An arginine sits on a loop just beyond the end of a helix, offering a long, greasy stalk and a positively charged tip. It marks our site on sirohydrochlorin cobaltochelatase from Planctomycetaceae, and our binder is a nanobody. No one has measured binding here, so every structure and outcome we discuss is a model's prediction.

Here is the target: MSVAVLLIAHGSRRNAANHDLVLLADEIRRIGRYAIIEVSYLELTEPTIDQGGRSCVAAGATEVLMMPYFLSAGVHVVEDLQKHRRQLTEEFPNTQFQLCPPLGLHPLMAEIVLARLEEGQQAAVE

And here is the starting nanobody: QVQLQESGGGLVQAGGSLRLSCAASGSISGFNVMGWYRQAPGKQRELLASIIRSLPPFYADSVKDRFTISRDNAKNTVYLQINSLKPEDTAVYYCNSREISLYDPGPDYWGQGTQVTVSS

A model of the two together, with the target as the first chain:
Amino acid sequence: MSVAVLLIAHGSRRNAANHDLVLLADEIRRIGRYAIIEVSYLELTEPTIDQGGRSCVAAGATEVLMMPYFLSAGVHVVEDLQKHRRQLTEEFPNTQFQLCPPLGLHPLMAEIVLARLEEGQQAAVE
Amino acid sequence: QVQLQESGGGLVQAGGSLRLSCAASGSISGFNVMGWYRQAPGKQRELLASIIRSLPPFYADSVKDRFTISRDNAKNTVYLQINSLKPEDTAVYYCNSREISLYDPGPDYWGQGTQVTVSS
């Protein structure tokens, strides 16, 4: 059994904004809990979600965890992501595609916010 | 700069247990990943277990029912309890420490390793 992570960001025409997802993927890969890590974008840039899903399968994945790198996702975005999951499942019936919840209000978000506030206070002193 | 010192290895009969320790010293800040790896002769170094702050521990499939990682923050020490040992568990066991950083990755810190030898 081989589990892949497919990170999904919104996508931007500005390459710098899209690069953050690549840096996150690199760090998750270095942590080493998952052997297959791919990036994808909902719109505006490649690889698309479908291209990323195909890359995971080509790398040997039997399960793909689709991880939306969004702070929140409205009903229409969730429906669009579910459509991609279903399409990939139909294309690769021997591979399971699971949609993870977005970052949202995970309890760790409070710690992230507090850390950013401390960084902001320290920058103001400089 | 972090220094890591492993201990607790040795020779043990199959079915036995050991508790490995990794004492960390030096300046540790930010979010940190502490992990245990092993390298058997002729094989690649493999991740066995890791601990990240408030997340549940991670275990490789090959060891998840037999190994337990834990952390004592007061002693700045990470432990690996290794039970039901088999001859194929024979390897040098390494502790690793690394700060999670997306824009400015720092170096990994490794201990010297502790030998675990499991006899039939």
């Amino acid at each position: 059994m081989s589990v892949a992570v497919l990170l999904i960001a919104h996508g931007s025409r500005r390459n710098a904004a899209n690069h953050d997802l690549v840096l996150l993927a690199d760090e998750i890969r270095r942590i080493g809990r998952y052997a297959i890590i791919e990036v994808s974008y909902l719109e505006l840039t490649e690889p698309t979600i479908d291209q990323g899903g195909r890359s995971c399968v080509a790398a040997g994945a039997t399960e793909v965890l689709m991880m939306p790198y969004f702070l929140s996702a409205g009903v229409h975005v969730v429906e669009d992501l579910q459509k991609h999951r279903r399409q990939l499942t139909e294309e690769f019936p021997n591979t399971q595609f699971q949609l993870c919840p977005p970052l949202g209000l995970h309890p760790l978000m409070a710690e992230i916010v507090l850390a950013r506030l401390e960084e902001g206070q320290q920058a103001a002193v400089e | 700069q972090v220094q890591l010192q492993e201990s607790g290895g040795g020779l043990v009969q199959a079915g036995g247990s050991l508790r490995l320790s990794c004492a960390a010293s030096g300046s540790i800040s930010g979010f940190n990943v502490m992990g245990w790896y092993r390298q058997a002769p002729g094989k690649q170094r493999e991740l066995l277990a890791s601990i990240i702050r408030s997340l549940p521990p991670f275990y490789a499939d090959s060891v998840k029912d037999r190994f337990t990682i834990s952390r004592d923050n007061a002693k700045n020490t990470v432990y690996l309890q290794i039970n039901s040992l088999k001859p194929e568990d024979t390897a040098v066991y390494y502790c690793n420490s690394r700060e999670i950083s997306l824009y400015d990755p720092g170096p990994d810190y490794w201990g010297q390793g502790t030998q675990v030898t499991v006899s039939s």

We number straight along each chain, without an antibody numbering scheme. The target's arginine is Arg33, next to Gly32, and the helical part of the site includes Leu23, Glu27, Arg30, Ile31 and Glu111. Each step changes the baseline, our best design so far. Changed residues are always the binder's, and the partners they touch are the target's.

## Step 1: Pro56Met + Arg98Tyr + Ser101Lys

In CDR2, Pro56 grazes target Arg33. In CDR3, Arg98 forms a salt bridge with Glu27 but lies against the like-charged Arg30, and Ser101 brushes both.

With these changes, the binder is expected to bind less tightly. It has no reliable pose, so we cannot tell which change is responsible.

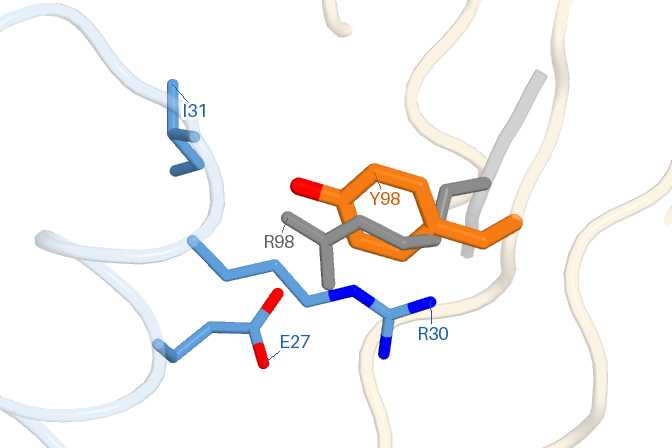
Arg98Tyr near target Glu27, Arg30 and Ile31, with the old side chain gray, the new one orange and target residues blue. Each close-up shows one of several predicted models, with close polar atoms joined by dashes; the text follows the consensus of the predictions, so the two can differ.

## Step 2: Val33Phe + Ile51Val + Phe58Val

The binder's Val33, in CDR1, rests on target Ile31. In CDR2, Ile51 skims Arg33 and Phe58 lies against it.

The predicted direction for binding is downward, and the placement is uncertain. An aromatic ring suits an arginine's flat tip, so losing Phe58 may contribute.

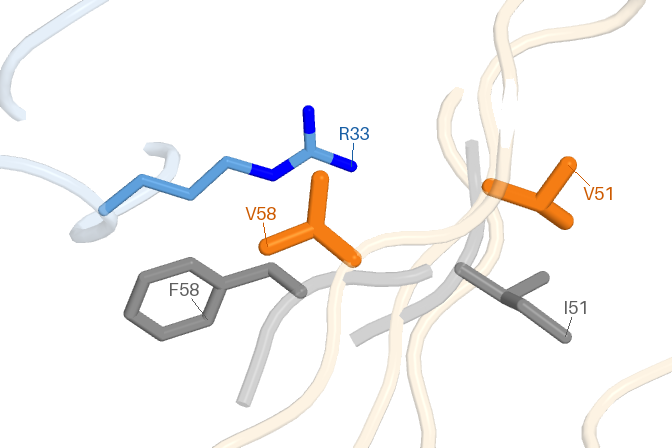
Phe58Val and Ile51Val beside target Arg33.

## Step 3: Val33Ser + Phe58Met

Again we change the binder's Val33, on target Ile31, and Phe58, on Arg33.

This binder is modelled to grip worse, with no settled pose. Serine offers less nonpolar surface and methionine has no ring, and either could matter.

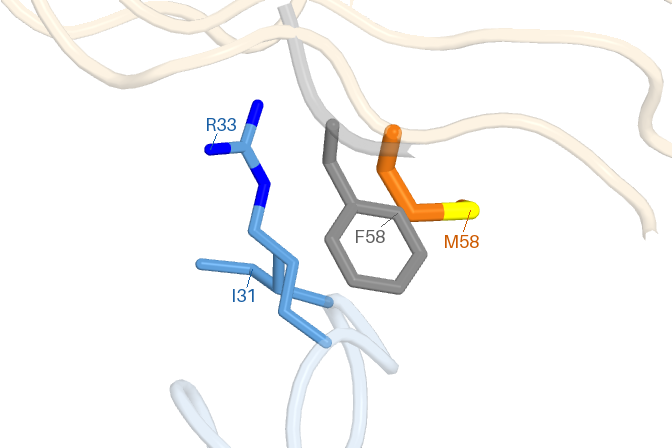
Phe58Met with target Ile31 and Arg33.

## Step 4: Arg98Tyr + Tyr103Pro

Arg98 lies between attraction to target Glu27 and repulsion from Arg30. Further along CDR3, Tyr103 hydrogen-bonds to Asp20 and leans on Leu23.

We expect tighter binding, and this becomes the baseline. Tyr98 rests on Arg30, and the backbone of binder Gly106 gains a hydrogen bond to that arginine. Pro103 only grazes Leu23, while binder Leu102 slips off Leu24 and Glu27. Relief from repulsion may outweigh the lost salt bridge, but step 1 also contained Tyr98, so its companions evidently matter.

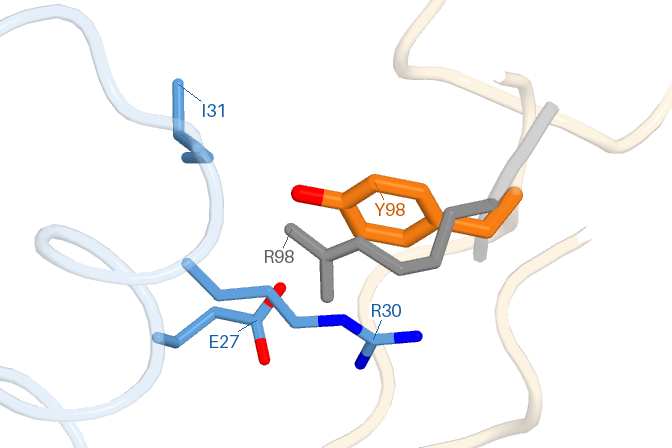
Arg98Tyr among target Glu27, Arg30 and Ile31.

## Step 5: Ser50Glu + Ile51Trp

Ser50, in CDR2, hydrogen-bonds to target Arg33, which Ile51 only brushes.

Predicted binding falls sharply, and no dependable pose emerges. Glutamate looks like a natural partner for arginine, but both replacements are larger and may not fit.

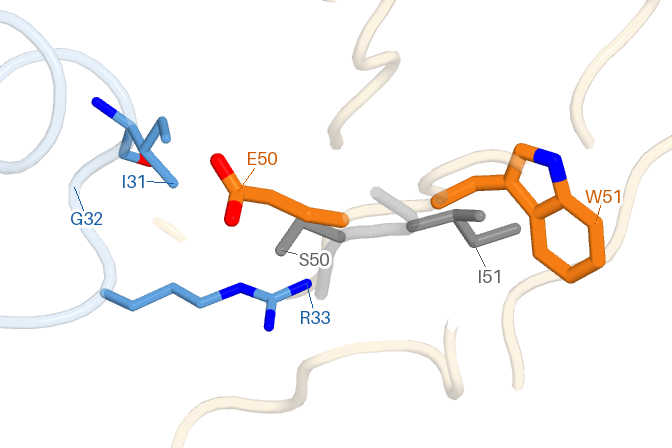
Ser50Glu and Ile51Trp laid onto the baseline's pose, with target Ile31, Gly32 and Arg33.

## Step 6: Ile52Trp + Pro103Tyr

Ile52, in CDR2, nestles against target Ile31 and Arg33, while Pro103 lightly touches Leu23.

The computed grip is far worse, and the model cannot place the binder with confidence. Tryptophan may be too bulky here, though the returning tyrosine could share the blame.

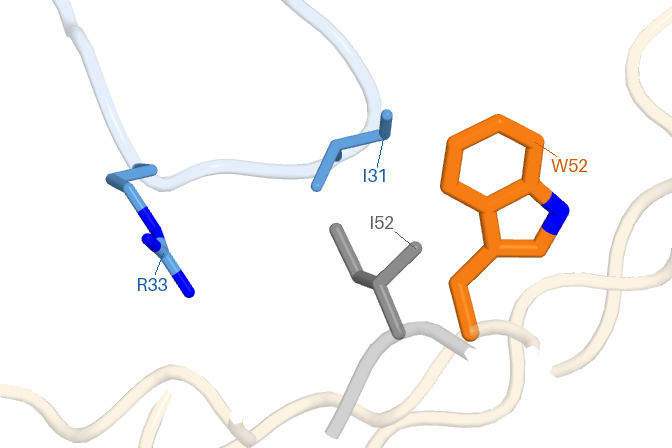
Ile52Trp next to target Ile31 and Arg33.

## Step 7: Ile52Leu + Gly106Ser

We return to Ile52, on target Ile31 and Arg33, along with Gly106, whose backbone bonds to Arg30.

This binder is expected to bind more tightly, and we adopt it as the baseline. Leu52 keeps the Ile31 contact, and Ser106 keeps the backbone bond. Arg33 loses its bonds to binder Ser50, but gains packing from Leu55 and a hydrogen bond from the Pro56 backbone. Tyr98 also bonds to the backbone of target Arg30. These modest changes may let the loops settle more comfortably, though we cannot credit either alone.

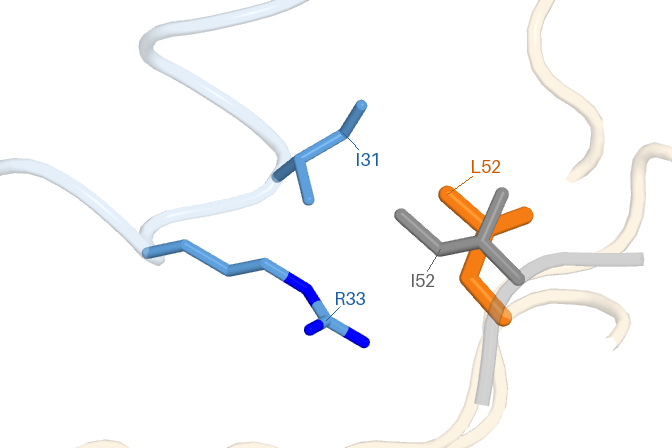
Ile52Leu alongside target Ile31 and Arg33.

## Step 8: Tyr98Lys + Pro103Tyr

Tyr98 lies on target Arg30 and hydrogen-bonds to the backbone of Arg30 and Ile31. Pro103 skims Leu23.

The prediction for binding points down. Lys98 packs against Arg30 and Ile31 without those bonds, and Tyr103 recovers Asp20 and Leu23. Other contacts appear, but binder Leu52, Leu55 and Pro56 lose theirs. Returning a positive charge beside Arg30 is a plausible cost.

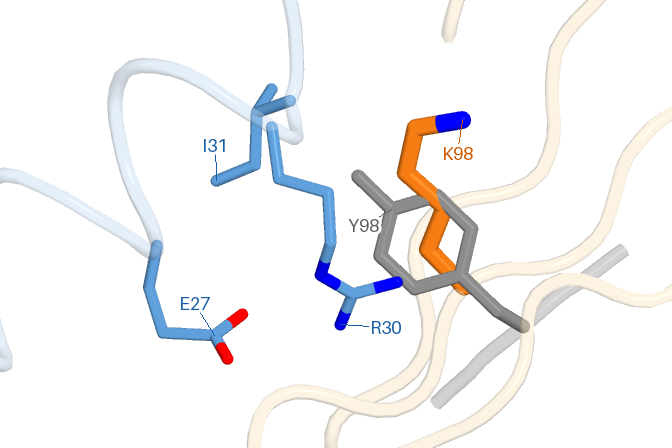
Tyr98Lys near target Glu27, Arg30 and Ile31.

## Step 9: Leu55Ile + Phe58Asp

Both of these CDR2 residues press against target Arg33.

The modelled grip is worse. Both replacements still touch Arg33, but Asp58 forms no salt bridge, and binder Leu52 loses Ile31. A short acid is probably a poor substitute for a broad ring, even beside a positive charge.

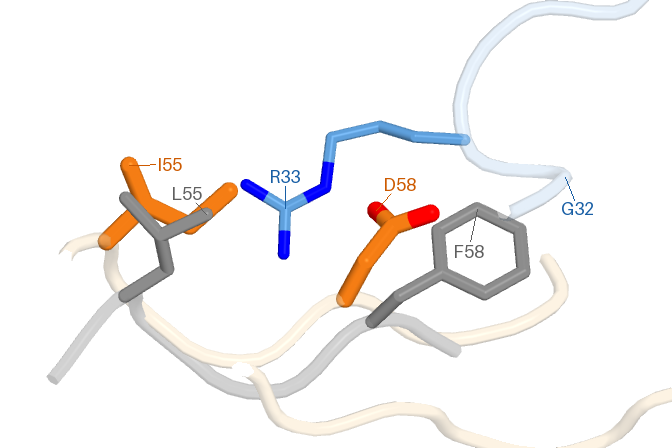
Phe58Asp and Leu55Ile with target Gly32 and Arg33.

## Step 10: Leu52Val + Tyr98Asn

Leu52 sits on target Ile31, and Tyr98 covers Arg30 while bonding to the backbone of both.

We expect looser binding. Asn98 still packs and hydrogen-bonds at Arg30, but lacks the bond to Ile31, and Val52 only grazes Arg33. That arginine trades binder Leu55 and Pro56 for Leu47 and Ser50. The shorter side chains may lack the reach to maintain the baseline's arrangement.

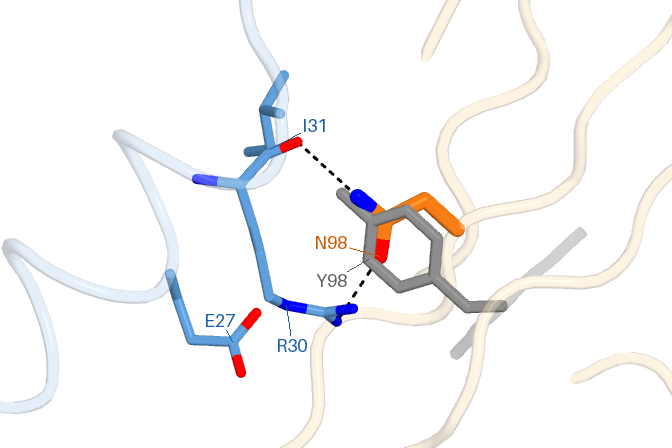
Tyr98Asn with target Glu27, Arg30 and Ile31.

## Step 11: Leu102Lys + Pro107Leu

In this baseline, Leu102 in CDR3 lies along target Leu23 and Glu27, and Pro107 brushes Arg30.

Predicted binding drops steeply. Neither new residue holds a steady contact. The binder shifts, with Phe58 reaching Gly32 and Pro103 reaching Glu27, while Leu52 and Tyr98 lose contacts with Ile31 and Leu55 leaves Arg33. Lysine probably suits the nonpolar Leu23 poorly, and removing proline may loosen the loop.

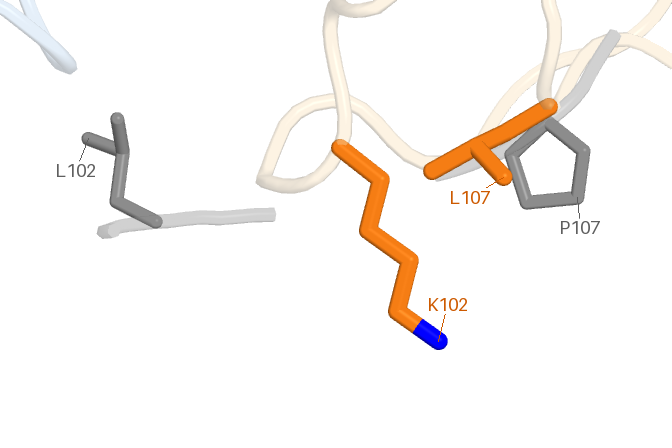
Leu102Lys and Pro107Leu with the old binder laid onto the new pose, and no target residue close enough to draw.

## Step 12: Leu52Tyr + Ser101Thr + Pro103Phe

Leu52 contacts target Ile31, while Ser101 and Pro103 just reach Glu27 and Leu23, respectively.

The binder is predicted to grip far worse, with no trustworthy pose. As in step 6, rings arrive at both 52 and 103, so crowding at either is possible.

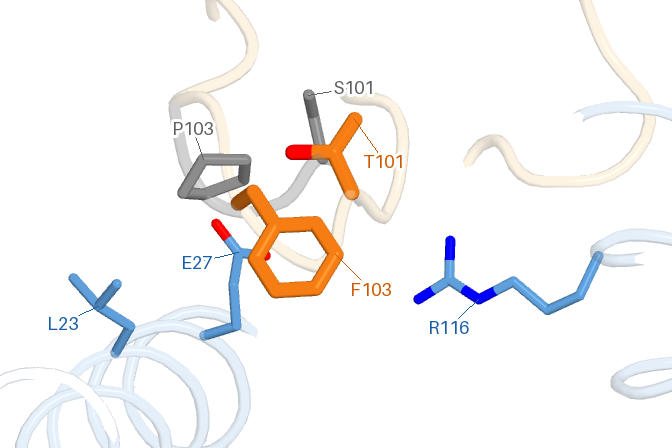
Pro103Phe and Ser101Thr laid onto the baseline's pose, with target Leu23, Glu27 and Arg116.

## Step 13: Pro56Tyr + Pro105Gly

The backbone of Pro56 bonds to target Arg33, and Pro105 skims Glu27 and Arg30.

Binding is expected to be much weaker, and the pose is unresolved. Proline restricts the backbone, so these two may help shape their loops.

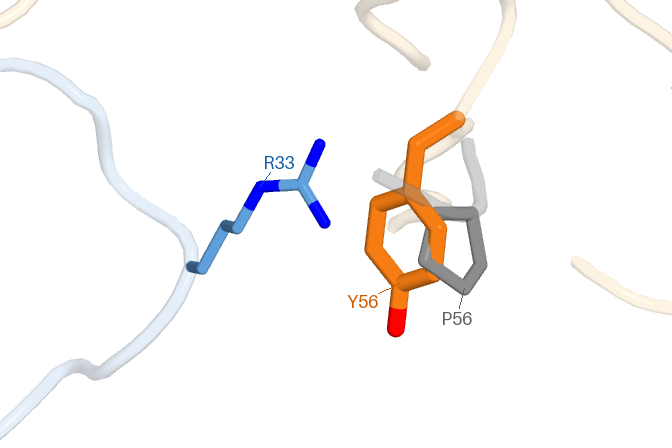
Pro56Tyr laid onto the baseline's pose beside target Arg33.

## Step 14: Phe58Leu + Pro103Tyr

Phe58 lies against target Arg33, and Pro103 lightly meets Leu23.

The computed trend is strongly downward, without a convincing pose. Leucine keeps the nonpolar character but not the flat face, which may matter, although each change has appeared only in company.

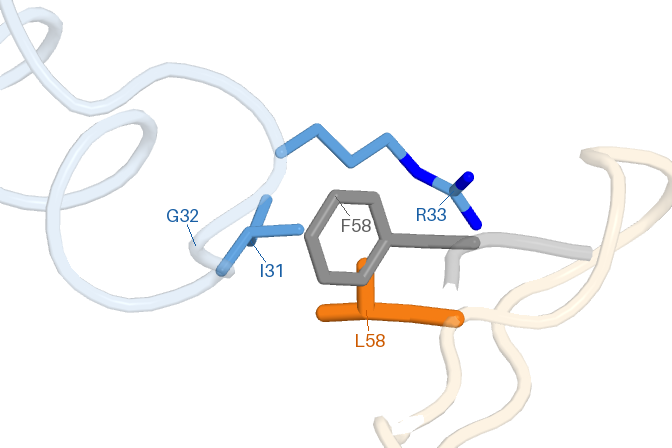
Phe58Leu near target Ile31, Gly32 and Arg33.

## Step 15: Pro56Asp + Pro57Gln + Pro107Gln

Pro56 bonds to target Arg33 through its backbone, Pro57 grazes the same residue, and Pro107 brushes Arg30.

The modelled grip is much poorer, and no clear placement emerges. Added loop flexibility is a possible cause, but we have no contacts to check it against.

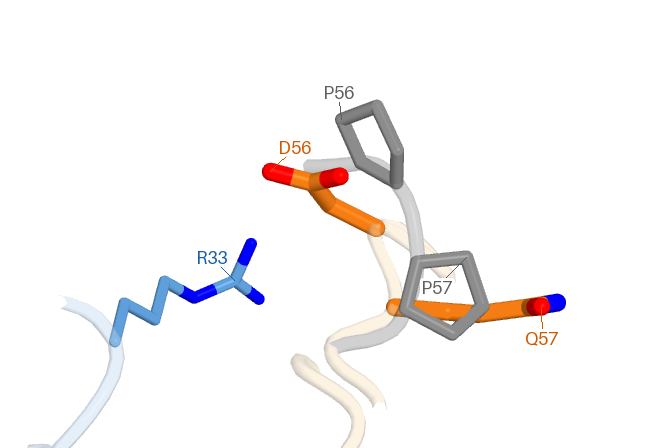
Pro56Asp and Pro57Gln laid onto the baseline's pose by target Arg33.

## Step 16: Phe58Leu + Tyr98Ala + Ile100Leu

Phe58 rests on target Arg33, Tyr98 engages Arg30 and Ile31, and Ile100 spans Glu27 and Ile31.

We expect far looser binding, and the pose is again uncertain. Taking the rings away from both arginines probably costs too much, and any effect of Leu100 is hidden.

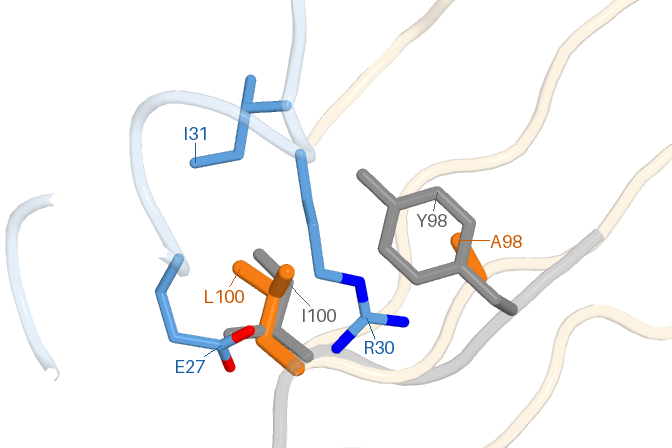
Ile100Leu and Tyr98Ala with target Glu27, Arg30 and Ile31.

## Step 17: Gly30Arg + Ser50Asn + Arg53Gly

The binder's Gly30, in CDR1, has no steady contact. Ser50 now only brushes target Ile31 and Arg33, and Arg53 forms a salt bridge with Glu111.

Predicted binding rises sharply, giving us a new baseline. The binder's new Arg30 takes over the bridge to Glu111, while Gly53 makes no lasting contact. Asn50 hydrogen-bonds to Arg33 and the backbone of Ile31, though binder Leu52 and Leu55 lose their packing. The amide's reach and a better-placed charge may both help, but we cannot separate them.

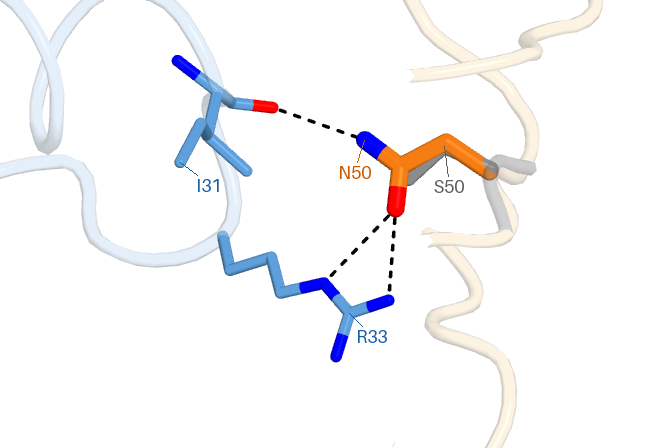
Ser50Asn beside target Ile31 and Arg33.

## What this target wants

Our best design combines steps 4, 7 and 17. It has a confidently modelled interface and is predicted to bind far better than the start.

Its sequence is: QVQLQESGGGLVQAGGSLRLSCAASGSISRFNVMGWYRQAPGKQRELLANILGSLPPFYADSVKDRFTISRDNAKNTVYLQINSLKPEDTAVYYCNSYEISLPDPSPDYWGQGTQVTVSS

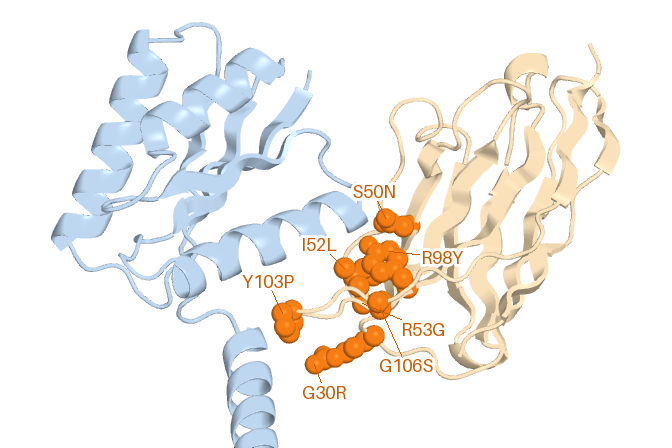
The final complex, with the target pale blue, the binder pale orange and side chains that differ from the start as orange spheres.

All our evidence comes from combined changes, but the predictions favor giving each target arginine an aromatic ring and hydrogen bonds. Target Arg33 gets these from binder Phe58, Asn50 and the Pro56 backbone. Target Arg30 gets them from Tyr98 and the Ser106 backbone, with a salt bridge from Asp108.

They also favor polar groups that reach the backbone of target Ile31, as Asn50 and Tyr98 do, and a positive partner for Glu111, supplied from binder position 30. Nonpolar side chains complete the interface, with binder Ile100 on Glu27 and Ile31, Leu102 on Leu23, and framework Leu47 on Gly32.

The predictions lean against positive charge at binder positions 98 and 102, large rings at 52 and 103, replacing Phe58, and removing the loop prolines.